# Designing a minibinder against a YlbF family regulator

The surface covered here belongs to a YlbF family regulator from Phycisphaeraceae. It is mostly helical, with hydrophobic side chains lying among polar and charged ones, and a 73-residue minibinder lays two helices across it.

Target sequence: MSDKQAILDAATEVGKLLKGSDAVERLNAAAKAFRDDVTAQRTVVDFNRFLQTLAQKESQGQPIEVEDKRKLTELQDKVASDPQLRNMQKAQMDYVDLLRAVDQAIQAQTGVDDATAGAGGGGNPFGG

Starting binder: SKFAAVLRLWKAQQEEVEEEAERIEEEVEEEVEEAEDEEEKEELREEARNQIIFLPLEMVFFQVGLARRVLSD

In silico complex, binder last:
Amino acid sequence: MSDKQAILDAATEVGKLLKGSDAVERLNAAAKAFRDDVTAQRTVVDFNRFLQTLAQKESQGQPIEVEDKRKLTELQDKVASDPQLRNMQKAQMDYVDLLRAVDQAIQAQTGVDDATAGAGGGGNPFGG
Amino acid sequence: SKFAAVLRLWKAQQEEVEEEAERIEEEVEEEVEEAEDEEEKEELREEARNQIIFLPLEMVFFQVGLARRVLSD
């Protein structure tokens, strides 16, 4: 029954509308497609594993060689070109754009400049 | 170097991803416990799986961008 609670209740209703939006529906579809795509999953695993190897070399004082950089570029290209990962990234960017629009609508009412509205990333609809 | 900074940032973010995934799993189990029918329980689990899948991918997309800048110099 506080002003804070009324604000939180309205935010919950916005969340319900977001859940039904095209942007969130595309995120959900992309997540399902990724779960069924072993190649996309392995591409992410391989990228993270190799970064882990490089991080270990760096922590041990071992030099990062030209061949290491070449392999990292190869793995980056695989991530960037995988159809499912491209679809997931597009869906995430569209959702972030929607959240920015919501934030700007709030700012238009309050007159307060929200620092998160200036960033191109950061919003993840599925976490925090 | 900038490349070493990218690697340190990536390593620090992995721990955050694991902790957040654990929080999501704990939260959904509490919500499932309170749900009344199986359709609602499955919807809650599906939402949690989607949240967890995107956590490491957001990090990967971010790191590809950072590493690309460092290597393209």

All structures and outcomes here come from computation, and no affinity is measured. Each candidate carries substitutions in the binder and is compared with the baseline, the best design so far, beginning with the starting binder.

## The interface edges and the first helix

What follows from E to A at position 46, R to T at position 68 and L to V at position 71? On the second helix, E46 forms a salt bridge with target R35, R68 grazes target Q76 and A80, and L71 rests against target K69 and L72.

Result: The candidate is predicted to weaken binding greatly, and no reliable complex emerges. Losing the salt bridge may matter, but the three effects cannot be separated.

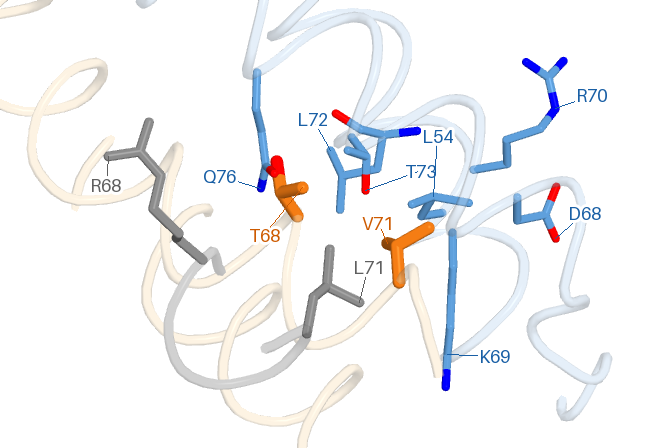
Substitutions at binder positions 68 and 71, overlaid on the baseline pose near target K69, L72 and Q76, with old side chains gray, new ones orange and target residues blue. The close-ups each come from a single predicted structure, whose polar contacts are dashed; the text counts only contacts that most of the models share.

How does the binder respond to W to H at position 10, R to A at position 49 and I to V at position 53? W10 hydrogen-bonds to target N48 and touches L51, Q52 and A55. R49 lies near target R35, and I53 contacts target F34 and R35.

Result: These substitutions are predicted to strengthen binding greatly, and all enter the baseline. H10 keeps target N48 and L51, A49 touches target R35, and V53 adds target A31. Binder F54 gains a backbone hydrogen bond with target Q92. Removing repulsion between two arginines plausibly helps, though no substitution is tested alone.

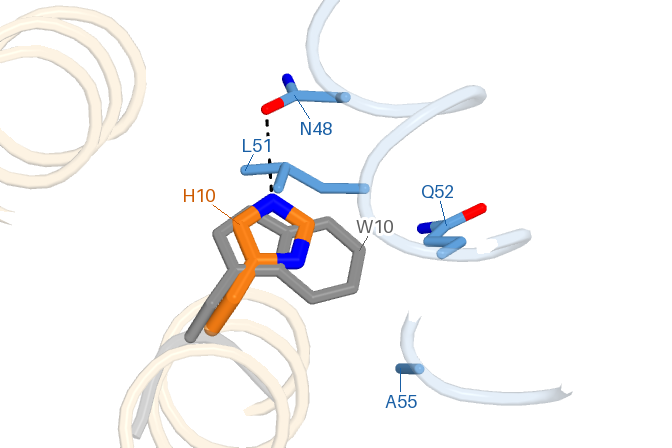
W to H at position 10, with target N48, L51, Q52 and A55.

What does L to T at position 7 do? This first-helix leucine leans on target L54 and A55.

Result: It is predicted to weaken binding sharply. T7 keeps both neighbors and hydrogen-bonds to target E58, while binder F3 loses target L72 and binder F54 loses its bond with target Q92. The cost may lie in how the whole binder settles.

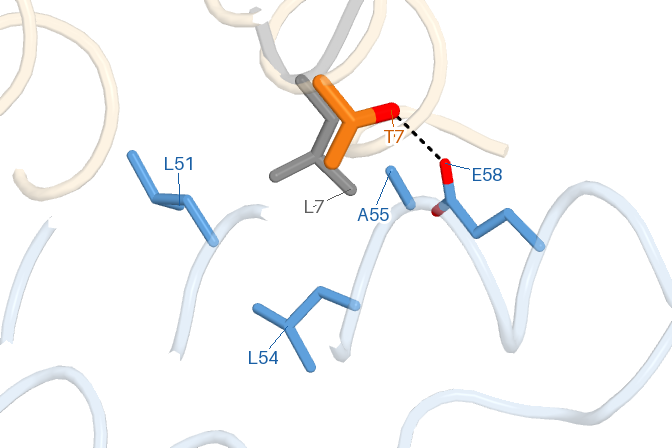
L to T at position 7, with target L54, A55 and E58.

And L to W at position 7, beside the same target L54 and A55?

Result: This too is predicted to weaken binding greatly. W7 leaves target L54 and spreads over L51, Q52 and A55, while binder H10 loses its hydrogen bond to target N48. The large ring probably displaces the helix.

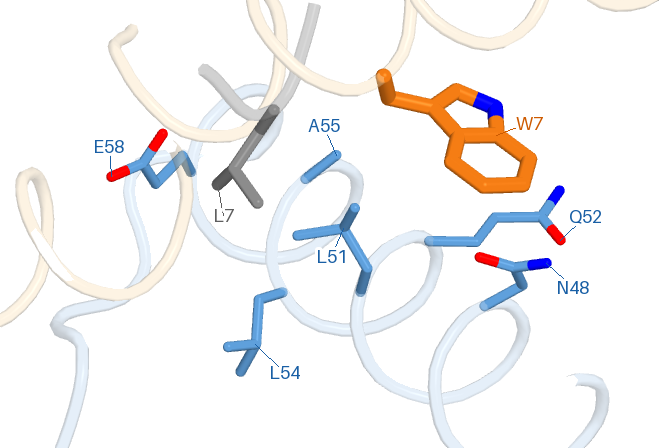
L to W at position 7, with target L51, Q52, L54 and A55.

## The central groove

What happens with H to T at position 10, V to D at position 60 and R to T at position 68? H10 contacts target N48 and L51, and V60 sits against target F47 and V79. R68 now touches target Q76 and forms a salt bridge with D77.

Result: The trio is predicted to weaken binding severely, leaving no trustworthy pose. Burying aspartate among hydrophobic residues is a likely cost, although the other substitutions also remove interacting side chains.

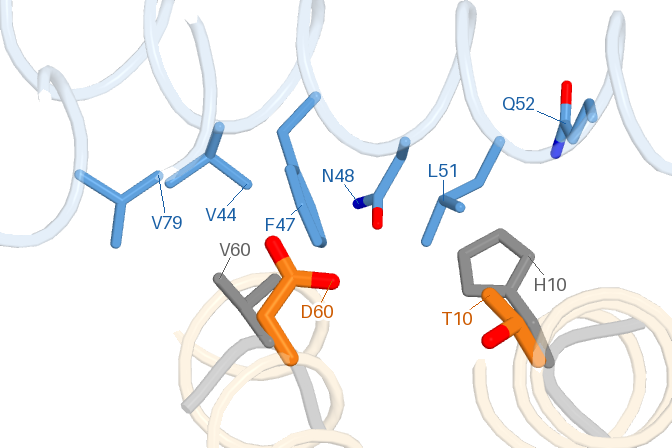
Substitutions at binder positions 10 and 60, overlaid on the baseline pose near target F47, N48, L51 and V79.

How about H to F at position 10, E to Q at position 47 and V to I at position 60? H10 hydrogen-bonds to target N48, E47 pairs with target K19, and V60 meets target F47 and V79.

Result: The combination is predicted to weaken binding greatly. F10 retains only target L51, Q47 just brushes target K19, and I60 trades target F47 for V44. Phenylalanine cannot make histidine's hydrogen bond and glutamine has no charge, so several losses may add up.

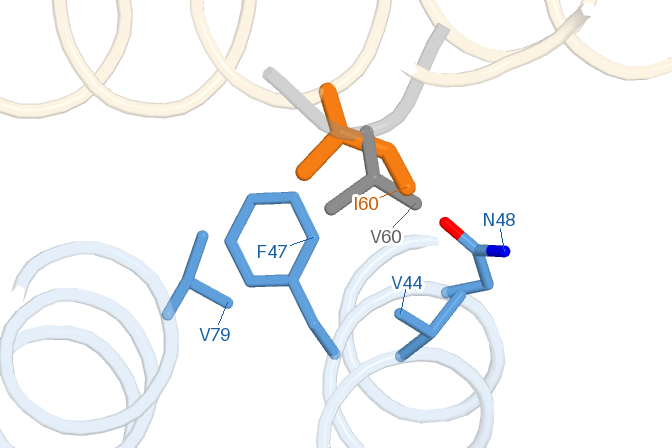
V to I at position 60, with target V44, F47 and V79.

What comes of L to A at position 7, L to M at position 57 and V to F at position 60? L7 touches target L54 and A55, L57 nestles among target F34, V44, L85 and M88, and V60 contacts target F47 and V79.

Result: This candidate is predicted to weaken binding. A7 hardly reaches target A55, and M57 keeps only target M88. F60 adds target V44 and N48, apparently too little to offset the thinner packing elsewhere.

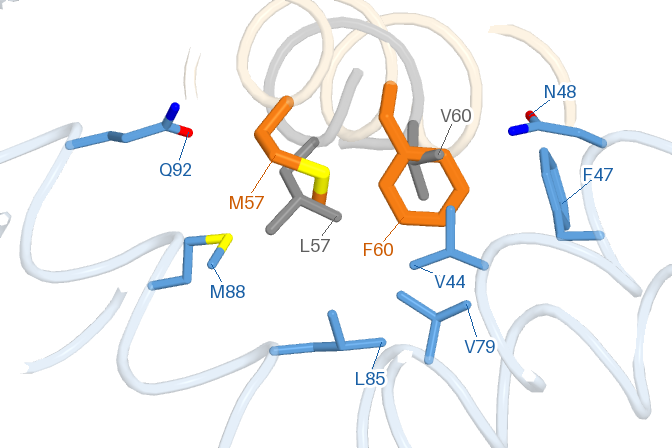
Substitutions at binder positions 57 and 60, with target V44, F47, V79 and M88.

What is the effect of F to L at position 54, M to P at position 59 and F to I at position 61? F54 lies against target L27, A31 and M88, and M59 skims target N48. F61 is surrounded by target V79, L85, M88, Q89 and Q92.

Result: Together they are predicted to weaken binding drastically, with no dependable complex. Two aromatic rings are gone, and proline tends to break helices. Either could be responsible.

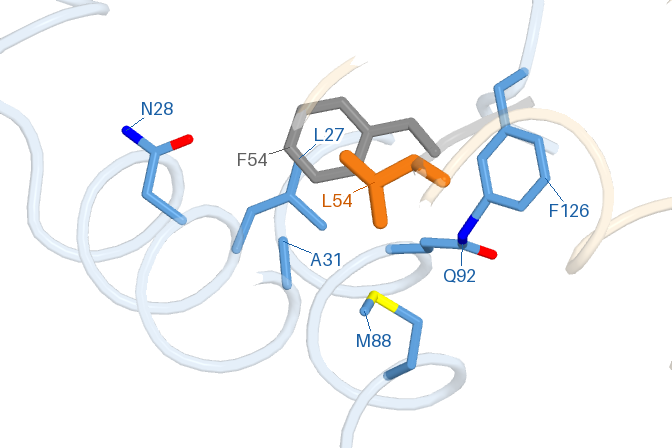
F to L at position 54, with target L27, A31 and M88.

What about A to H at position 49, F to A at position 54 and F to M at position 61? A49 touches target R35, while the phenylalanines flank target M88.

Result: Again the set is predicted to weaken binding greatly, and the pose is uncertain. No proline is involved, which casts more suspicion on losing the rings, though H49 may contribute.

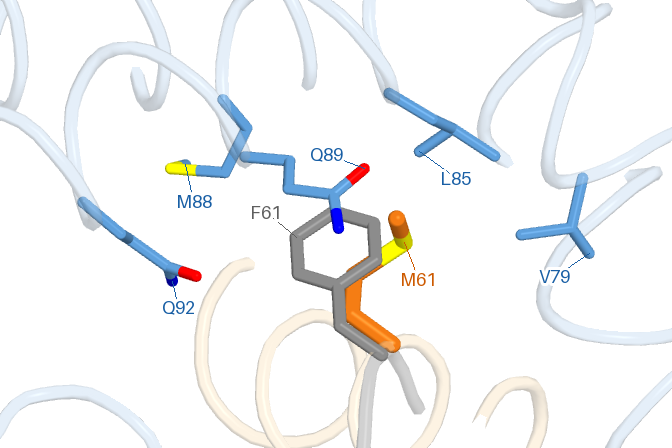
F to M at position 61, with target V79, L85, M88 and Q89.

## Flanking positions and the core

How does M to L at position 59 fare alone? The methionine only grazes target N48.

Result: The substitution is predicted to weaken binding. L59 touches target F126 in a loop, and the contacts do not explain the decline.

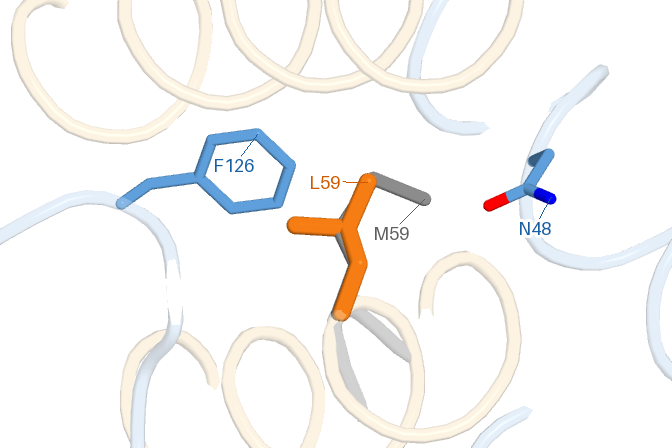
M to L at position 59, with target N48 and F126.

What follows from S to M at position 1, L to T at position 7 and E to Q at position 58? S1 has no stable partner, L7 meets target L54 and A55, and binder E58 touches target Q92.

Result: Binding is predicted to stay about the same. M1 remains free, Q58 barely reaches target Q92, and T7 again hydrogen-bonds to target E58. This time binder F3 keeps target L72 and binder F54 keeps its bond with target Q92. The cost of threonine thus seems to depend on context, and the baseline stands.

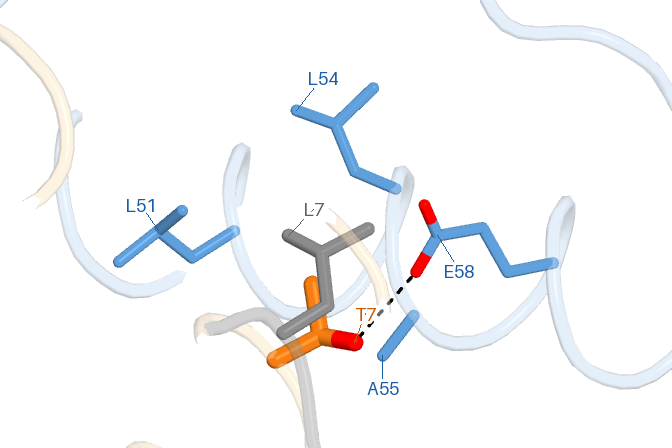
L to T at position 7, with target L54, A55 and E58.

What does N to Q at position 50 change? N50 touches target A31 and hydrogen-bonds to R35.

Result: One added methylene is predicted to weaken binding greatly. Q50 only skims target N28, A31 and R35, and the hydrogen bond disappears. Binder A49 and V53 also lose contacts, suggesting that the longer amide fits poorly here.

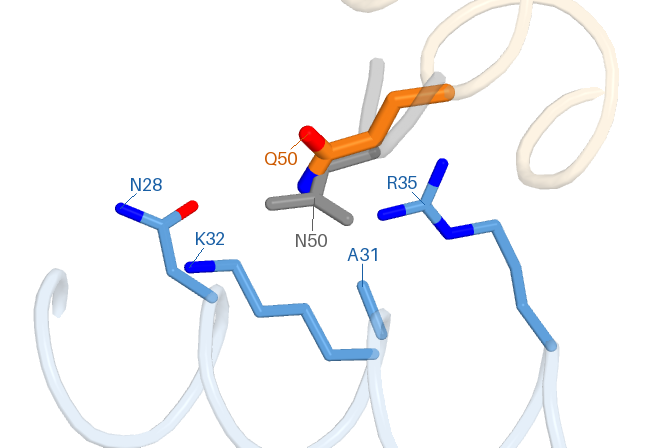
N to Q at position 50, with target N28, A31 and R35.

How do V to L at position 60, F to A at position 61 and R to T at position 68 perform? V60 and F61 adjoin target V79 in the core, and R68 pairs with target D77.

Result: They are predicted to weaken binding severely, and the binder finds no convincing placement. Alanine probably leaves a cavity where the ring sits, but the larger L60 and the lost charge are also suspects.

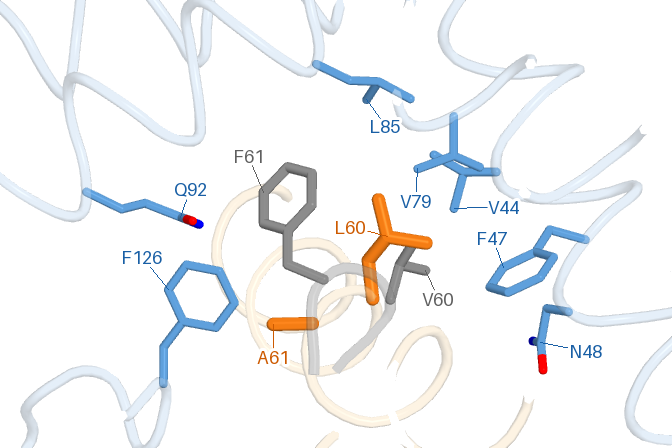
Substitutions at binder positions 60 and 61, with target F47, V79 and L85.

## Along the second helix

What happens with A to F at position 67? The alanine makes only glancing contact with target L72 and Q76.

Result: This substitution is predicted to strengthen binding and joins the baseline. F67 settles against target L51 and L72, probably filling hydrophobic space that alanine leaves open. Binder R8 gains a salt bridge with target E58 and binder V64 a backbone hydrogen bond with target Q76, which binder R68 no longer touches.

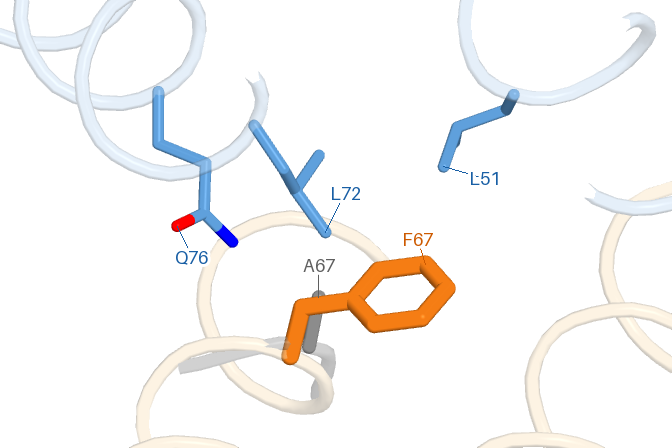
A to F at position 67, with target L51, L72 and Q76.

What is the effect of E to D at position 47, where glutamate forms a salt bridge with target K19?

Result: Predicted binding is essentially unchanged, so E47 stays. D47 keeps the bridge, suggesting that the flexible lysine accommodates either length.

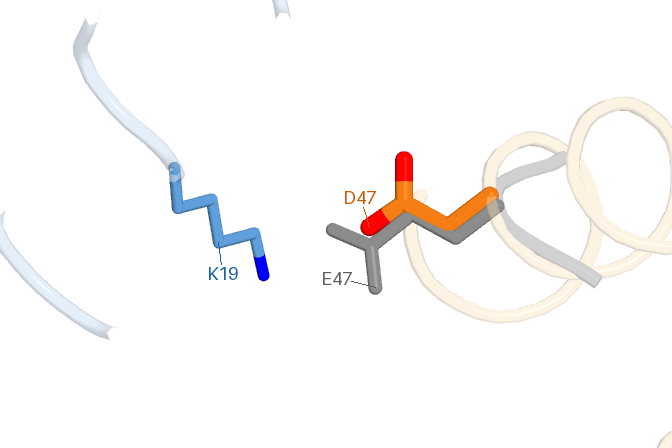
E to D at position 47, with target K19.

And Q to E at position 51, where glutamine has no lasting target contact?

Result: The candidate is predicted to bind about as well as the baseline and is not kept. E51 merely brushes target G128, so its charge probably has little to act on.

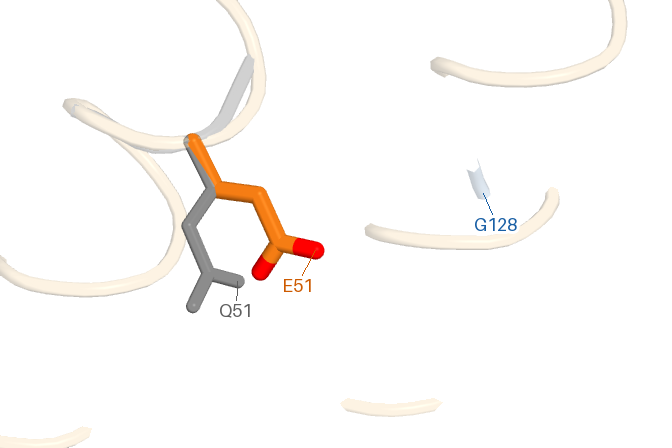
Q to E at position 51, with target G128.

What does L to F at position 71 do? The leucine rests against target K69 and L72.

Result: It is predicted to weaken binding. F71 holds no steady contact, and binder V64 loses its backbone bond with target Q76. The rigid ring seems ill suited to this edge.

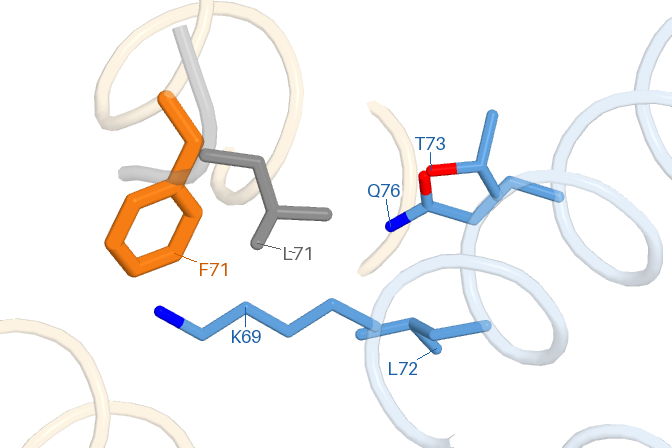
L to F at position 71, with target K69, L72 and Q76.

What comes of A to D at position 49, L to M at position 55 and V to I at position 64? A49 touches target R35, L55 has no regular partner, and V64 meets target F47, Q76 and V79.

Result: Little change in binding is predicted, and the baseline holds. D49 touches target R35 without forming a salt bridge, and M55 stays free. I64 keeps valine's neighbors but not its backbone bond. The substitutions may be individually mild or may offset one another.

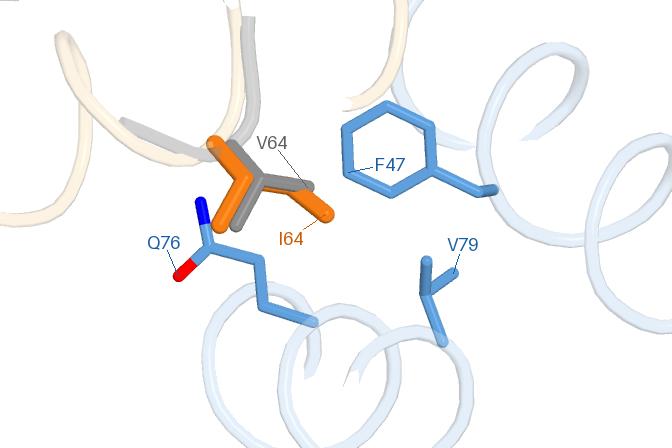
V to I at position 64, with target F47, Q76 and V79.

How does L to V at position 57 fare among target F34, V44, L85 and M88?

Result: Binding is predicted to remain much the same, and L57 stays. V57 loses target V44 but keeps the others, which apparently suffices.

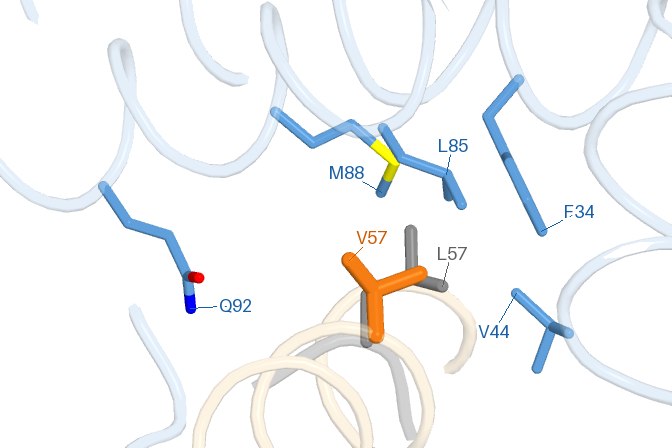
L to V at position 57, with target F34, V44, L85 and M88.

## The whole interface

The best design carries W to H at position 10, R to A at position 49, I to V at position 53 and A to F at position 67. It is predicted to bind far more strongly than the starting binder, with a confidently modelled interface.

Final binder: SKFAAVLRLHKAQQEEVEEEAERIEEEVEEEVEEAEDEEEKEELREEAANQIVFLPLEMVFFQVGLFRRVLSD

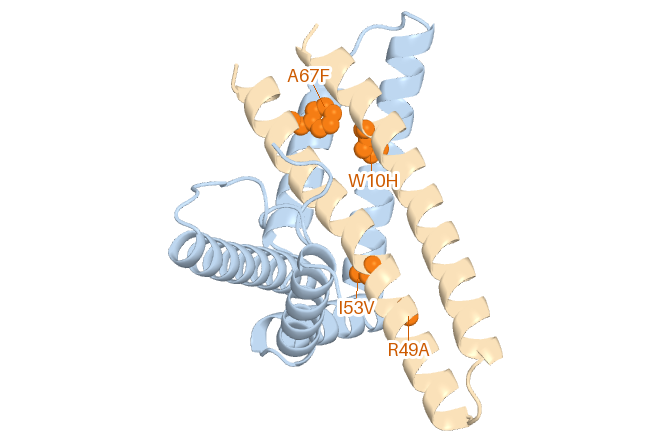
The final complex, with the target pale blue, the binder pale orange and side chains that differ from the start as orange spheres.

The predictions favor a hydrophobic stripe along the binder's second helix. F54 and F61 flank target M88, though their importance is inferred only from combined substitutions. Position 57 accepts leucine or valine, and V60 and V64 cover target F47 and V79. The clearest single gain is F67 against target L51 and L72, while position 71 prefers leucine to phenylalanine.

Near target R35, the favored binder has small A49 and V53, the short amide of N50 and acidic E46. Either acid at position 47 pairs with target K19, and binder R68 pairs with target D77. On the first helix, L7 covers target L54 and A55, and H10 hydrogen-bonds to target N48.

The predictions argue against tryptophan at position 7, and against threonine there as a lone change, as well as glutamine at 50 and leucine at 59. With less certainty, they discourage a positive charge at 49, a buried charge at 60 and the removal of the core aromatic rings.